Mutating a nanobody against a Prevotella CdiA protein

The target is a tRNA nuclease CdiA C-terminal domain-containing protein from Prevotella, and the sequence used here may represent just one domain of it.

Target sequence: MYLDSEKSDKFKASTPDGKIEKFAMDVKTIGKTGKYIIKSTLEKASRQGARTVVLMQGTKKMTRQYVERQISLFQQKSPKRARDKMEYVIVVGASGNVHRHKLK

Starting nanobody (VHH): QVQLQESGGGLVQAGGSLRLSCAASAALSLLLLMGWYRQAPGKERAAAAAASGGGFGDAADSVKGRFTISRDNAKNTVYLQMNSLKPEDTAVYYCAAGINPFQFARYWGQGTQVTVSS

Predicted starting complex, target first:
């Protein structure tokens, strides 16, 4: 039996410059760090149709530098079909602060 | 202004369960993220679980398989089902919400205490 694995939340929202963009979004909570944790998360989200991934900071070890290295690794080493689809990675910190990484 | 009200915290034995509720003063369709943070004594606040407005979400690895987030649009309420509780889950749990992908955790509740005894 095949189970539907669609997990993206699809919606439209205004960007800060006033344009309306369509988002296919996954939300993931990151509770540990490692060499490939975020890279693998982005690859899985891309397979599920997401073009935006929101990463909730579940550990203080998930620093801005760690996230930036993982995104770079994703862009350099992940399959082309995955990295070509991903548009945004949005990080929500412990205080609720938001940092956006635009990939495309 | 969105207000968030948590309930359902308390004292529970290890291995037990609790269900936290977070009632929002606005329709959930206006809140793209609703989620749960926790802060243990002497620790920084950290995300435990979150879901988008469509109900797609995830829990932190440390609680994955034990904590499940859900929502009830008719009641404007988000739930955190916490199973197989451990003493390290002892914390104040905060509900958080935001209105678009660029302001995910703008609104916060006051917190509810969860204490898990050995």
């Amino acid at each position: 039996m095949y189970l539907d694995s669609e997990k993206s939340d699809k919606f439209k929202a205004s960007t800060p410059d006033g344009k309306i963009e369509k988002f296919a979004m996954d939300v993931k909570t990151i509770g540990k760090t490692g060499k490939y944790i975020i890279k693998s998360t982005l690859e899985k989200a891309s397979r599920q149709g997401a073009r935006t991934v929101v990463l909730m900071q579940g550990t203080k070890k998930m620093t801005r530098q760690y996230v930036e290295r993982q995104i770079s690794l994703f862009q350099q080493k992940s399959p082309k079909r995955a990295r070509d689809k991903m548009e945004y990675v949005i990080v929500v910190g412990a205080s609720g602060n938001v940092h956006r990484h635009k990939l495309k | 202004q969105v207000q968030l009200q948590e309930s359902g915290g308390g004292l529970v034995q290890a291995g037990g369960s609790l269900r936290l509720s977070c009632a929002a003063s606005a329709a959930l369709s206006l809140l793209l993220l609703m989620g749960w943070y926790r802060q243990a004594p002497g620790k920084e606040r950290a995300a435990a679980a979150a879901a988008s407005g469509g109900g797609f979400g995830d829990a932190a690895d440390s609680v994955k398989g034990r904590f499940t987030i859900s929502r009830d649009n008719a009641k404007n309420t988000v739930y955190l089902q916490m199973n197989s509780l451990k003493p390290e889950d002892t914390a104040v749990y905060y509900c958080a919400a935001g209105i678009n992908p660029f302001q995910f955790a703008r609104y916060w509740g006051q917190g509810t205490q969860v204490t898990v005894s050995s």

All structures and binding effects described here are computed, not measured. Residues are numbered sequentially along each chain, without an antibody numbering scheme.

The starting design sits mainly against the target's strands, using both its framework and its three binding loops, the CDRs. Binder L33, Y37, A47 and A50 gather around target M56, and the backbone of A47 hydrogen bonds to that of target Q57. In CDR3, F104 lies on a hydrophobic patch formed by target M25, V54, I90 and V92. Binder D58 and D61 meet a more polar stretch containing target K28, T29 and K32.

Each step mutates the best design so far, called the reference, and is compared with it.

Step 1. D58Q and P101R are made together. In CDR2, D58 rests against target K28 and hydrogen bonds through its backbone to T29, while P101 in CDR3 contacts target F11. Predicted affinity decreases, and the starting design remains the reference. The variant cannot be placed reliably on the target. Losing a negative charge beside a lysine or losing proline's rigidity could each be responsible.

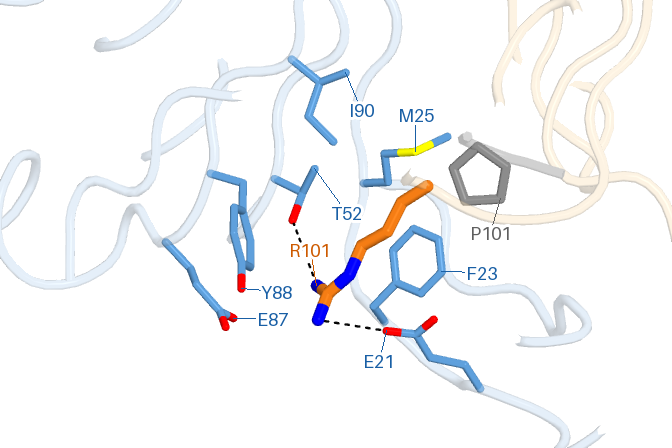
P101R is shown with the old side chain in gray, the new one in orange, and target residues including E21, F23 and M25 in blue. Dashes in these pictures mark polar contacts in a single prediction; the text goes by what most predictions agree on, which may be fewer bonds.

Step 2. G57R is paired with D58Q in CDR2. G57 only grazes target V27, and D58 sits at target K28 and T29. The modelled interaction gets weaker, so neither mutation is kept. No dependable pose emerges, but the pair makes this segment more positive, which may be unwelcome near target K28.

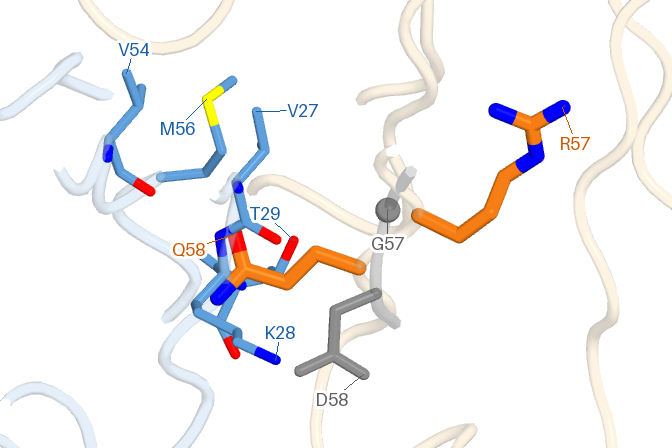
G57R and D58Q are laid onto the earlier design's pose, near target V27, K28 and T29.

Step 3. G57T enlarges the glycine beside target V27, and F102G removes a CDR3 ring that lies against target I90 and R100. Predicted affinity is lower, and the pair is dropped. With the binder's placement uncertain, contacts offer no explanation. Exchanging glycines alters backbone freedom in both loops, and the effects cannot be separated here.

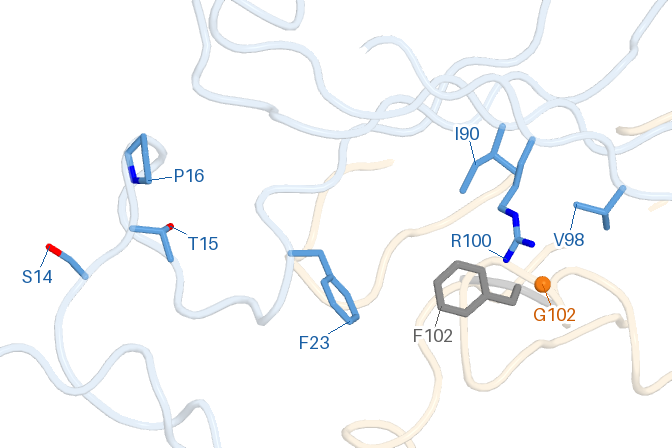
F102G is shown with target residues including I90, V98 and R100.

Step 4. This step combines G53Q, F56R, D58M and F104W. Binder G53 and F56 have no consistent target contact, D58 adjoins target K28 and T29, and F104 covers the hydrophobic patch. The result is a weaker modelled interaction, leaving the reference unchanged. Again there is no trustworthy pose. Tryptophan might crowd the patch, or the aspartate might be missed, but no single mutation can be blamed.

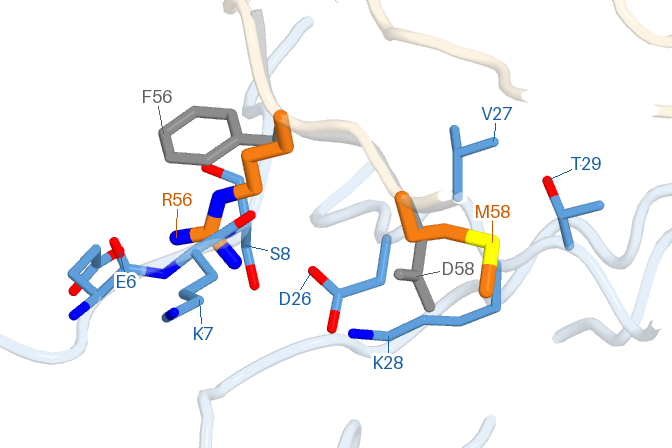
F56R and D58M are overlaid on the earlier pose, with target D26, V27, K28 and T29 among the residues drawn.

Step 5. S52T, G54N and F56S in CDR2 accompany F104L in CDR3. S52 brushes target M25 and V27, G54 and F56 lack steady partners, and F104 contacts target M25, V54, I90 and V92. Predicted affinity increases, and this variant becomes the reference.

T52 now sits against target M25 and V27, S56 hydrogen bonds to target D26, and N54 lightly touches target K22, F23 and M25. L104 retains the patch except for M25. Elsewhere, binder D61 gains a salt bridge to target K32, while F102 loses its packing against target I90. Threonine's extra methyl group plausibly suits its nonpolar neighbours, and serine's hydroxyl suits an aspartate, though the credit belongs to the whole set.

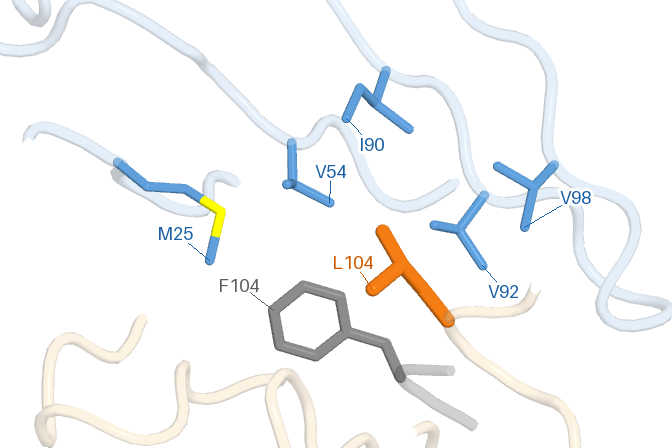
F104L is shown among target M25, V54, I90, V92 and V98.

Step 6. L31S changes a CDR1 residue with no steady target contact, and D58R replaces the aspartate that lies against target K28 and hydrogen bonds with T29. Predicted affinity is much lower, and both are discarded. The model finds no convincing placement. A long, positive side chain beside target K28 is a reasonable suspect, although L31S may also disturb its own loop.

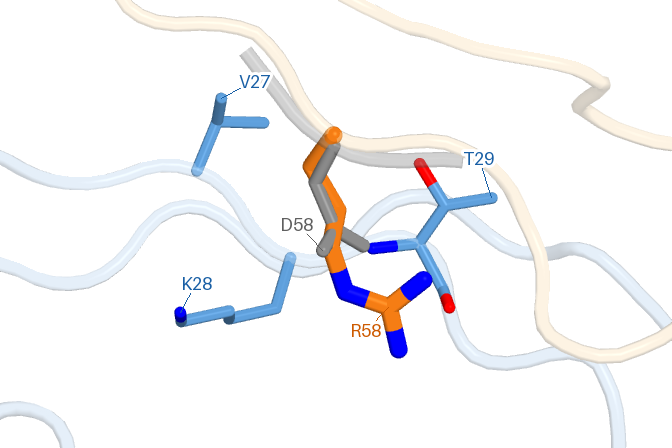
D58R is laid onto the earlier pose beside target V27, K28 and T29.

Step 7. A51W and S56Y put aromatic rings into CDR2, where A51 skims target V27 and S56 hydrogen bonds to target D26. The modelled interaction gets far weaker, so the step 5 design stays. The new contacts are uncertain. The rings may be too large for this close approach, and tyrosine probably cannot put its hydroxyl where serine does.

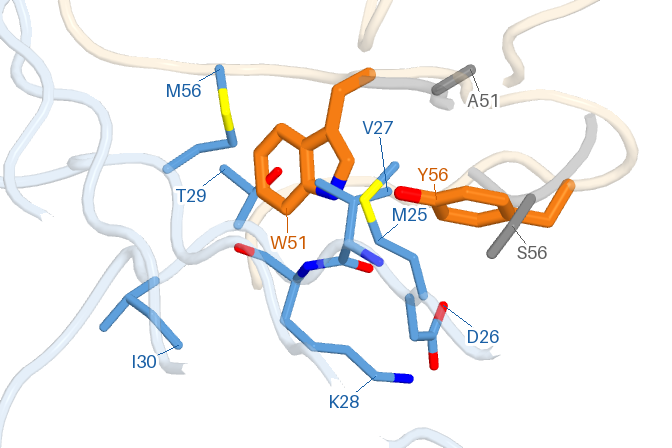
A51W and S56Y are superimposed on the earlier pose, near target M25, D26 and V27.

Step 8. D58Y is made alone, at the binder position that meets target K28 and T29. Predicted affinity decreases sharply, and D58 is retained. Although the variant has no reliable pose, this loss can be assigned to one mutation. Tyrosine both removes the charge and adds bulk, and either could disrupt the fit around the target T29 backbone.

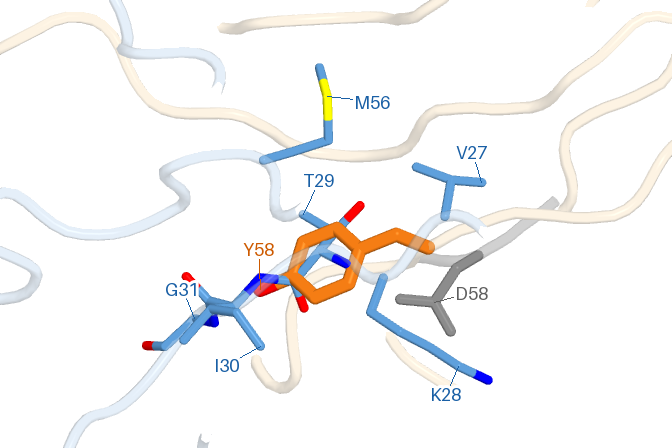
D58Y is placed on the earlier pose with target residues including V27, K28 and T29.

Step 9. G53R joins the CDR3 mutations P101S, F102G and A105V. G53 has no steady partner, P101 grazes target I90, V98 and R100, F102 leans on target R100, and A105 meets target G96. Predicted affinity is about the same, and the reference holds.

R53 finds no lasting contact. S101 touches target I20 and makes backbone hydrogen bonds to target E21 and R100, V105 adds target V92, and binder L32 reaches target M25. G102 keeps only glancing contacts. Gains and losses may cancel, so new contacts alone are a poor guide to improvement.

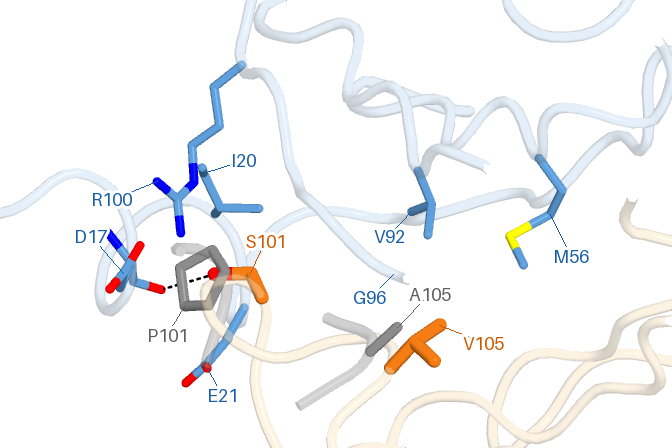
P101S and A105V are shown with target residues including I20, E21, V92, G96 and R100.

Step 10. G53S and G57T replace two CDR2 glycines, the first without a steady contact and the second just touching target V27. The modelled interaction gets stronger, and both mutations enter the reference.

The new side chains do little directly: S53 brushes target K22, and T57 still only skims target V27. However, the pose shifts. Binder N54 now lies against target K22 and hydrogen bonds to its backbone, L32 gains target M25, and L33 loses target V27. Replacing flexible glycines may favor a loop shape that positions neighbouring residues better.

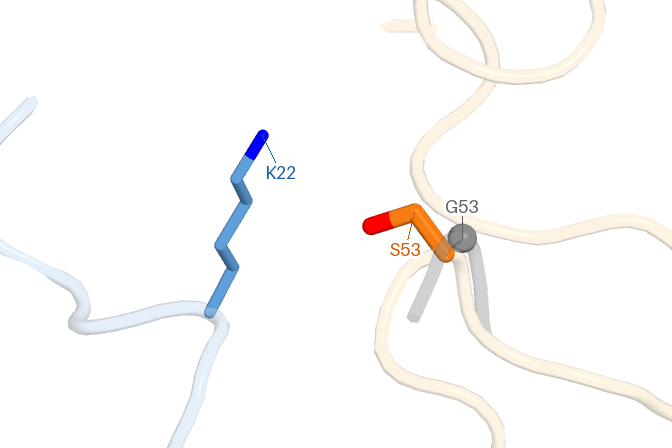
G53S is shown beside target K22, with the old binder laid onto the new pose.

Step 11. F102G, on its own, removes a ring that now contacts target F11 and R100. Predicted affinity is higher, and the mutation is carried forward. G102 only grazes target V98 and R100, but binder P101 settles against target A13 and T15. Less bulk or more backbone freedom may let the proline seat there. The same mutation was part of a loss in step 3 and a neutral result in step 9, so a group's outcome need not describe each member.

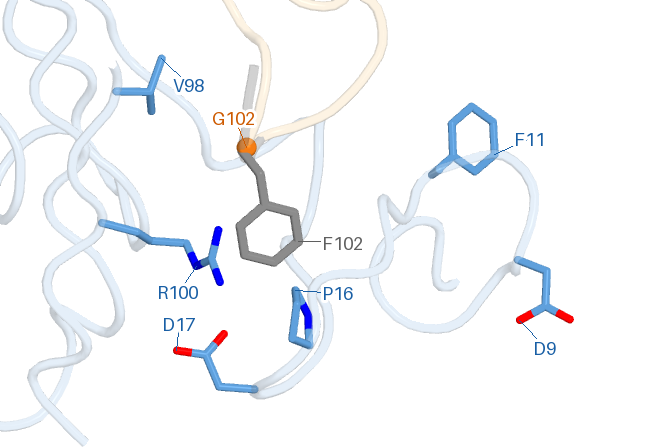
F102G is shown with target residues including F11, V98 and R100.

Step 12. L32S, T52S, D58S and G102R come together. L32 contacts target K22, T52 lies on target M25 and V27, D58 meets target V27, K28 and the T29 backbone, and G102 skims target V98 and R100. A large decrease in predicted affinity follows, and the set is rejected.

S32 and S52 make only faint contacts, whereas S58 preserves the aspartate's contacts and adds a hydrogen bond to target T29. R102 forms a salt bridge with target D9 but approaches the like charge of target R100. Binder N54 also loses target F23, and P101 loses target A13. Reduced packing and a poorer charge match probably outweigh the new polar bonds.

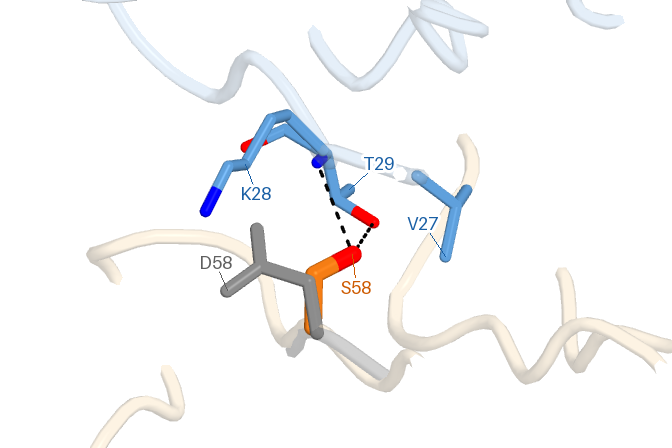
D58S is shown beside target V27, K28 and T29.

Step 13. T52I and N54G alter CDR2. T52 rests on target M25 and V27, while N54 contacts target K22 and F23 and hydrogen bonds to their backbones and that of M25. The modelled interaction is essentially unchanged, so the step 11 design remains the reference.

I52 keeps the same partners, and G54 has none. Binder A60 gains target T29, but P101 loses target A13 and T15, and L104 loses target I90. The more hydrophobic isoleucine may offset these losses, or the asparagine's bonds may be worth little in competition with water.

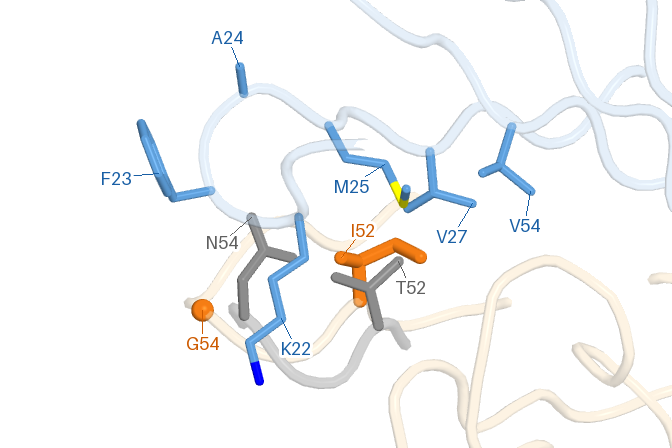
T52I and N54G are shown with target residues including K22, F23, M25 and V27.

Step 14. N100Y changes a CDR3 residue that has no consistent contact with the target. Predicted affinity is far lower, and the asparagine stays. Y100 only brushes target F11, while binder P101 comes away from target A13 and T15. Step 13 loses those contacts too without a net penalty, so they are an incomplete explanation. N100 may support a loop shape that tyrosine disrupts.

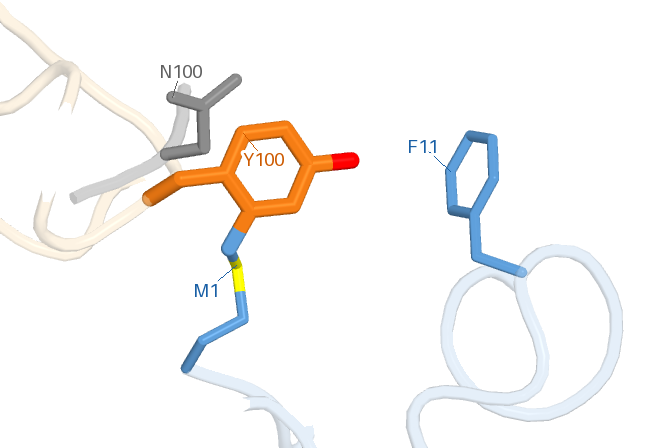
N100Y is shown with target M1 and F11.

Step 15. L30S swaps a CDR1 leucine with no steady target partner for a small polar residue. Predicted affinity hardly moves, and the mutation is not adopted. S30 makes no steady contact either, which suggests that this position matters little to the interface.

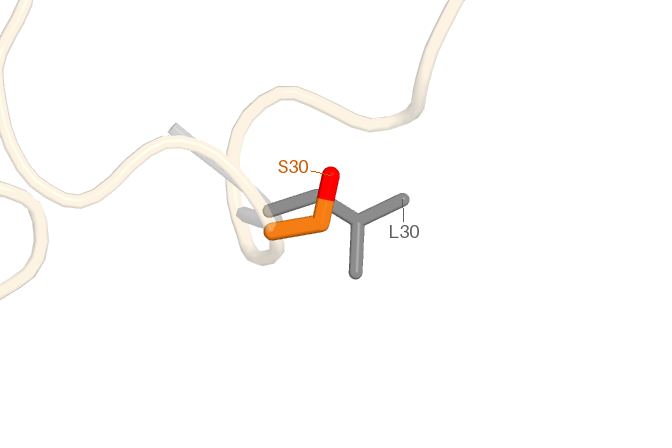
L30S is shown with no target residue close enough to draw.

Step 16. L31F and L33V both fall in CDR1, where L31 lacks a steady contact and L33 sits against target V54 and M56. Predicted affinity increases, making this the new reference. F31 has no steady contact and V33 keeps the same partners, so the contacts do not explain the gain. A subtler fit or better packing within the binder is possible, but neither mutation is tested alone.

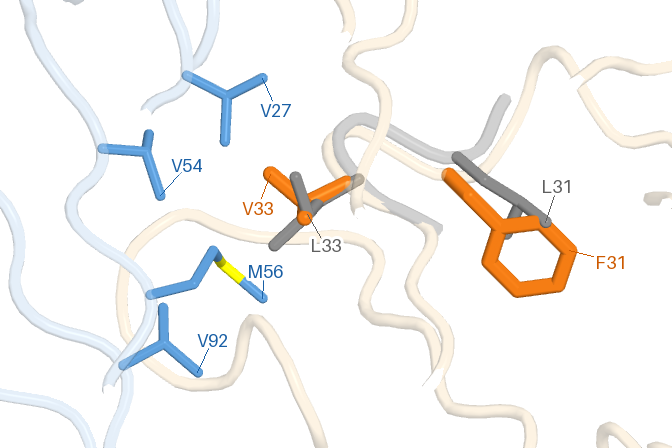
L31F and L33V are shown with target V27, V54, M56 and V92.

The step 16 design is the best overall, with much higher predicted affinity than the start and a confidently modelled interface. It carries L31F, L33V, S52T, G53S, G54N, F56S, G57T, F102G and F104L.

Final nanobody: QVQLQESGGGLVQAGGSLRLSCAASAALSLFLVMGWYRQAPGKERAAAAAATSNGSTDAADSVKGRFTISRDNAKNTVYLQMNSLKPEDTAVYYCAAGINPGQLARYWGQGTQVTVSS

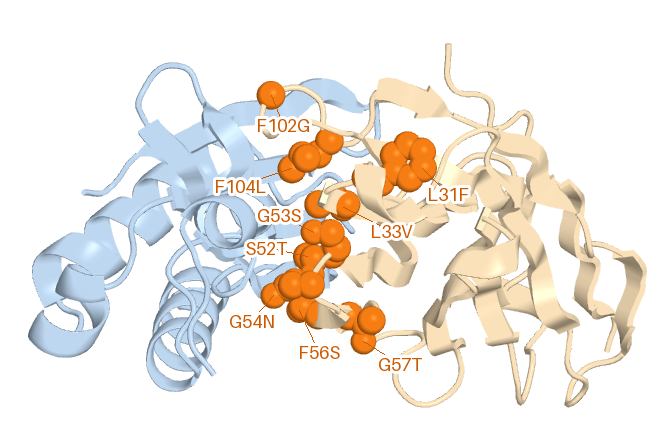
The whole final complex is shown with the target in pale blue, the binder in pale orange, and side chains that differ from the start as orange spheres.

The predictions favor a binder that covers this target's hydrophobic strands with mostly modest nonpolar side chains. Binder V33, Y37, A47 and A50 surround target M56, L104 covers target V54, I90 and V92, and L32 meets target A13, K22 and M25. The framework contributes throughout, including the A47 backbone bond to target Q57, and D61 ends in a salt bridge with target K32, though no framework position is varied.

Along target K22 to T29, the favored pattern mixes packing with short polar side chains. Binder position 52 suits a branched residue, threonine or perhaps isoleucine. S56 bonds to target D26, and N54 bonds to the target backbone, although it is dispensable alongside T52I. D58 is best kept, since every variant replacing it has lower predicted affinity, even if only tyrosine is tested alone.

The predictions also reward residues that appear to shape the loops: S53 with T57 in CDR2, and N100 and G102 flanking P101 in CDR3. They disfavor tyrosine at binder position 100, large rings at 51 and 56 together, and the combination that trims 32, 52 and 58 to serine while placing arginine near target R100.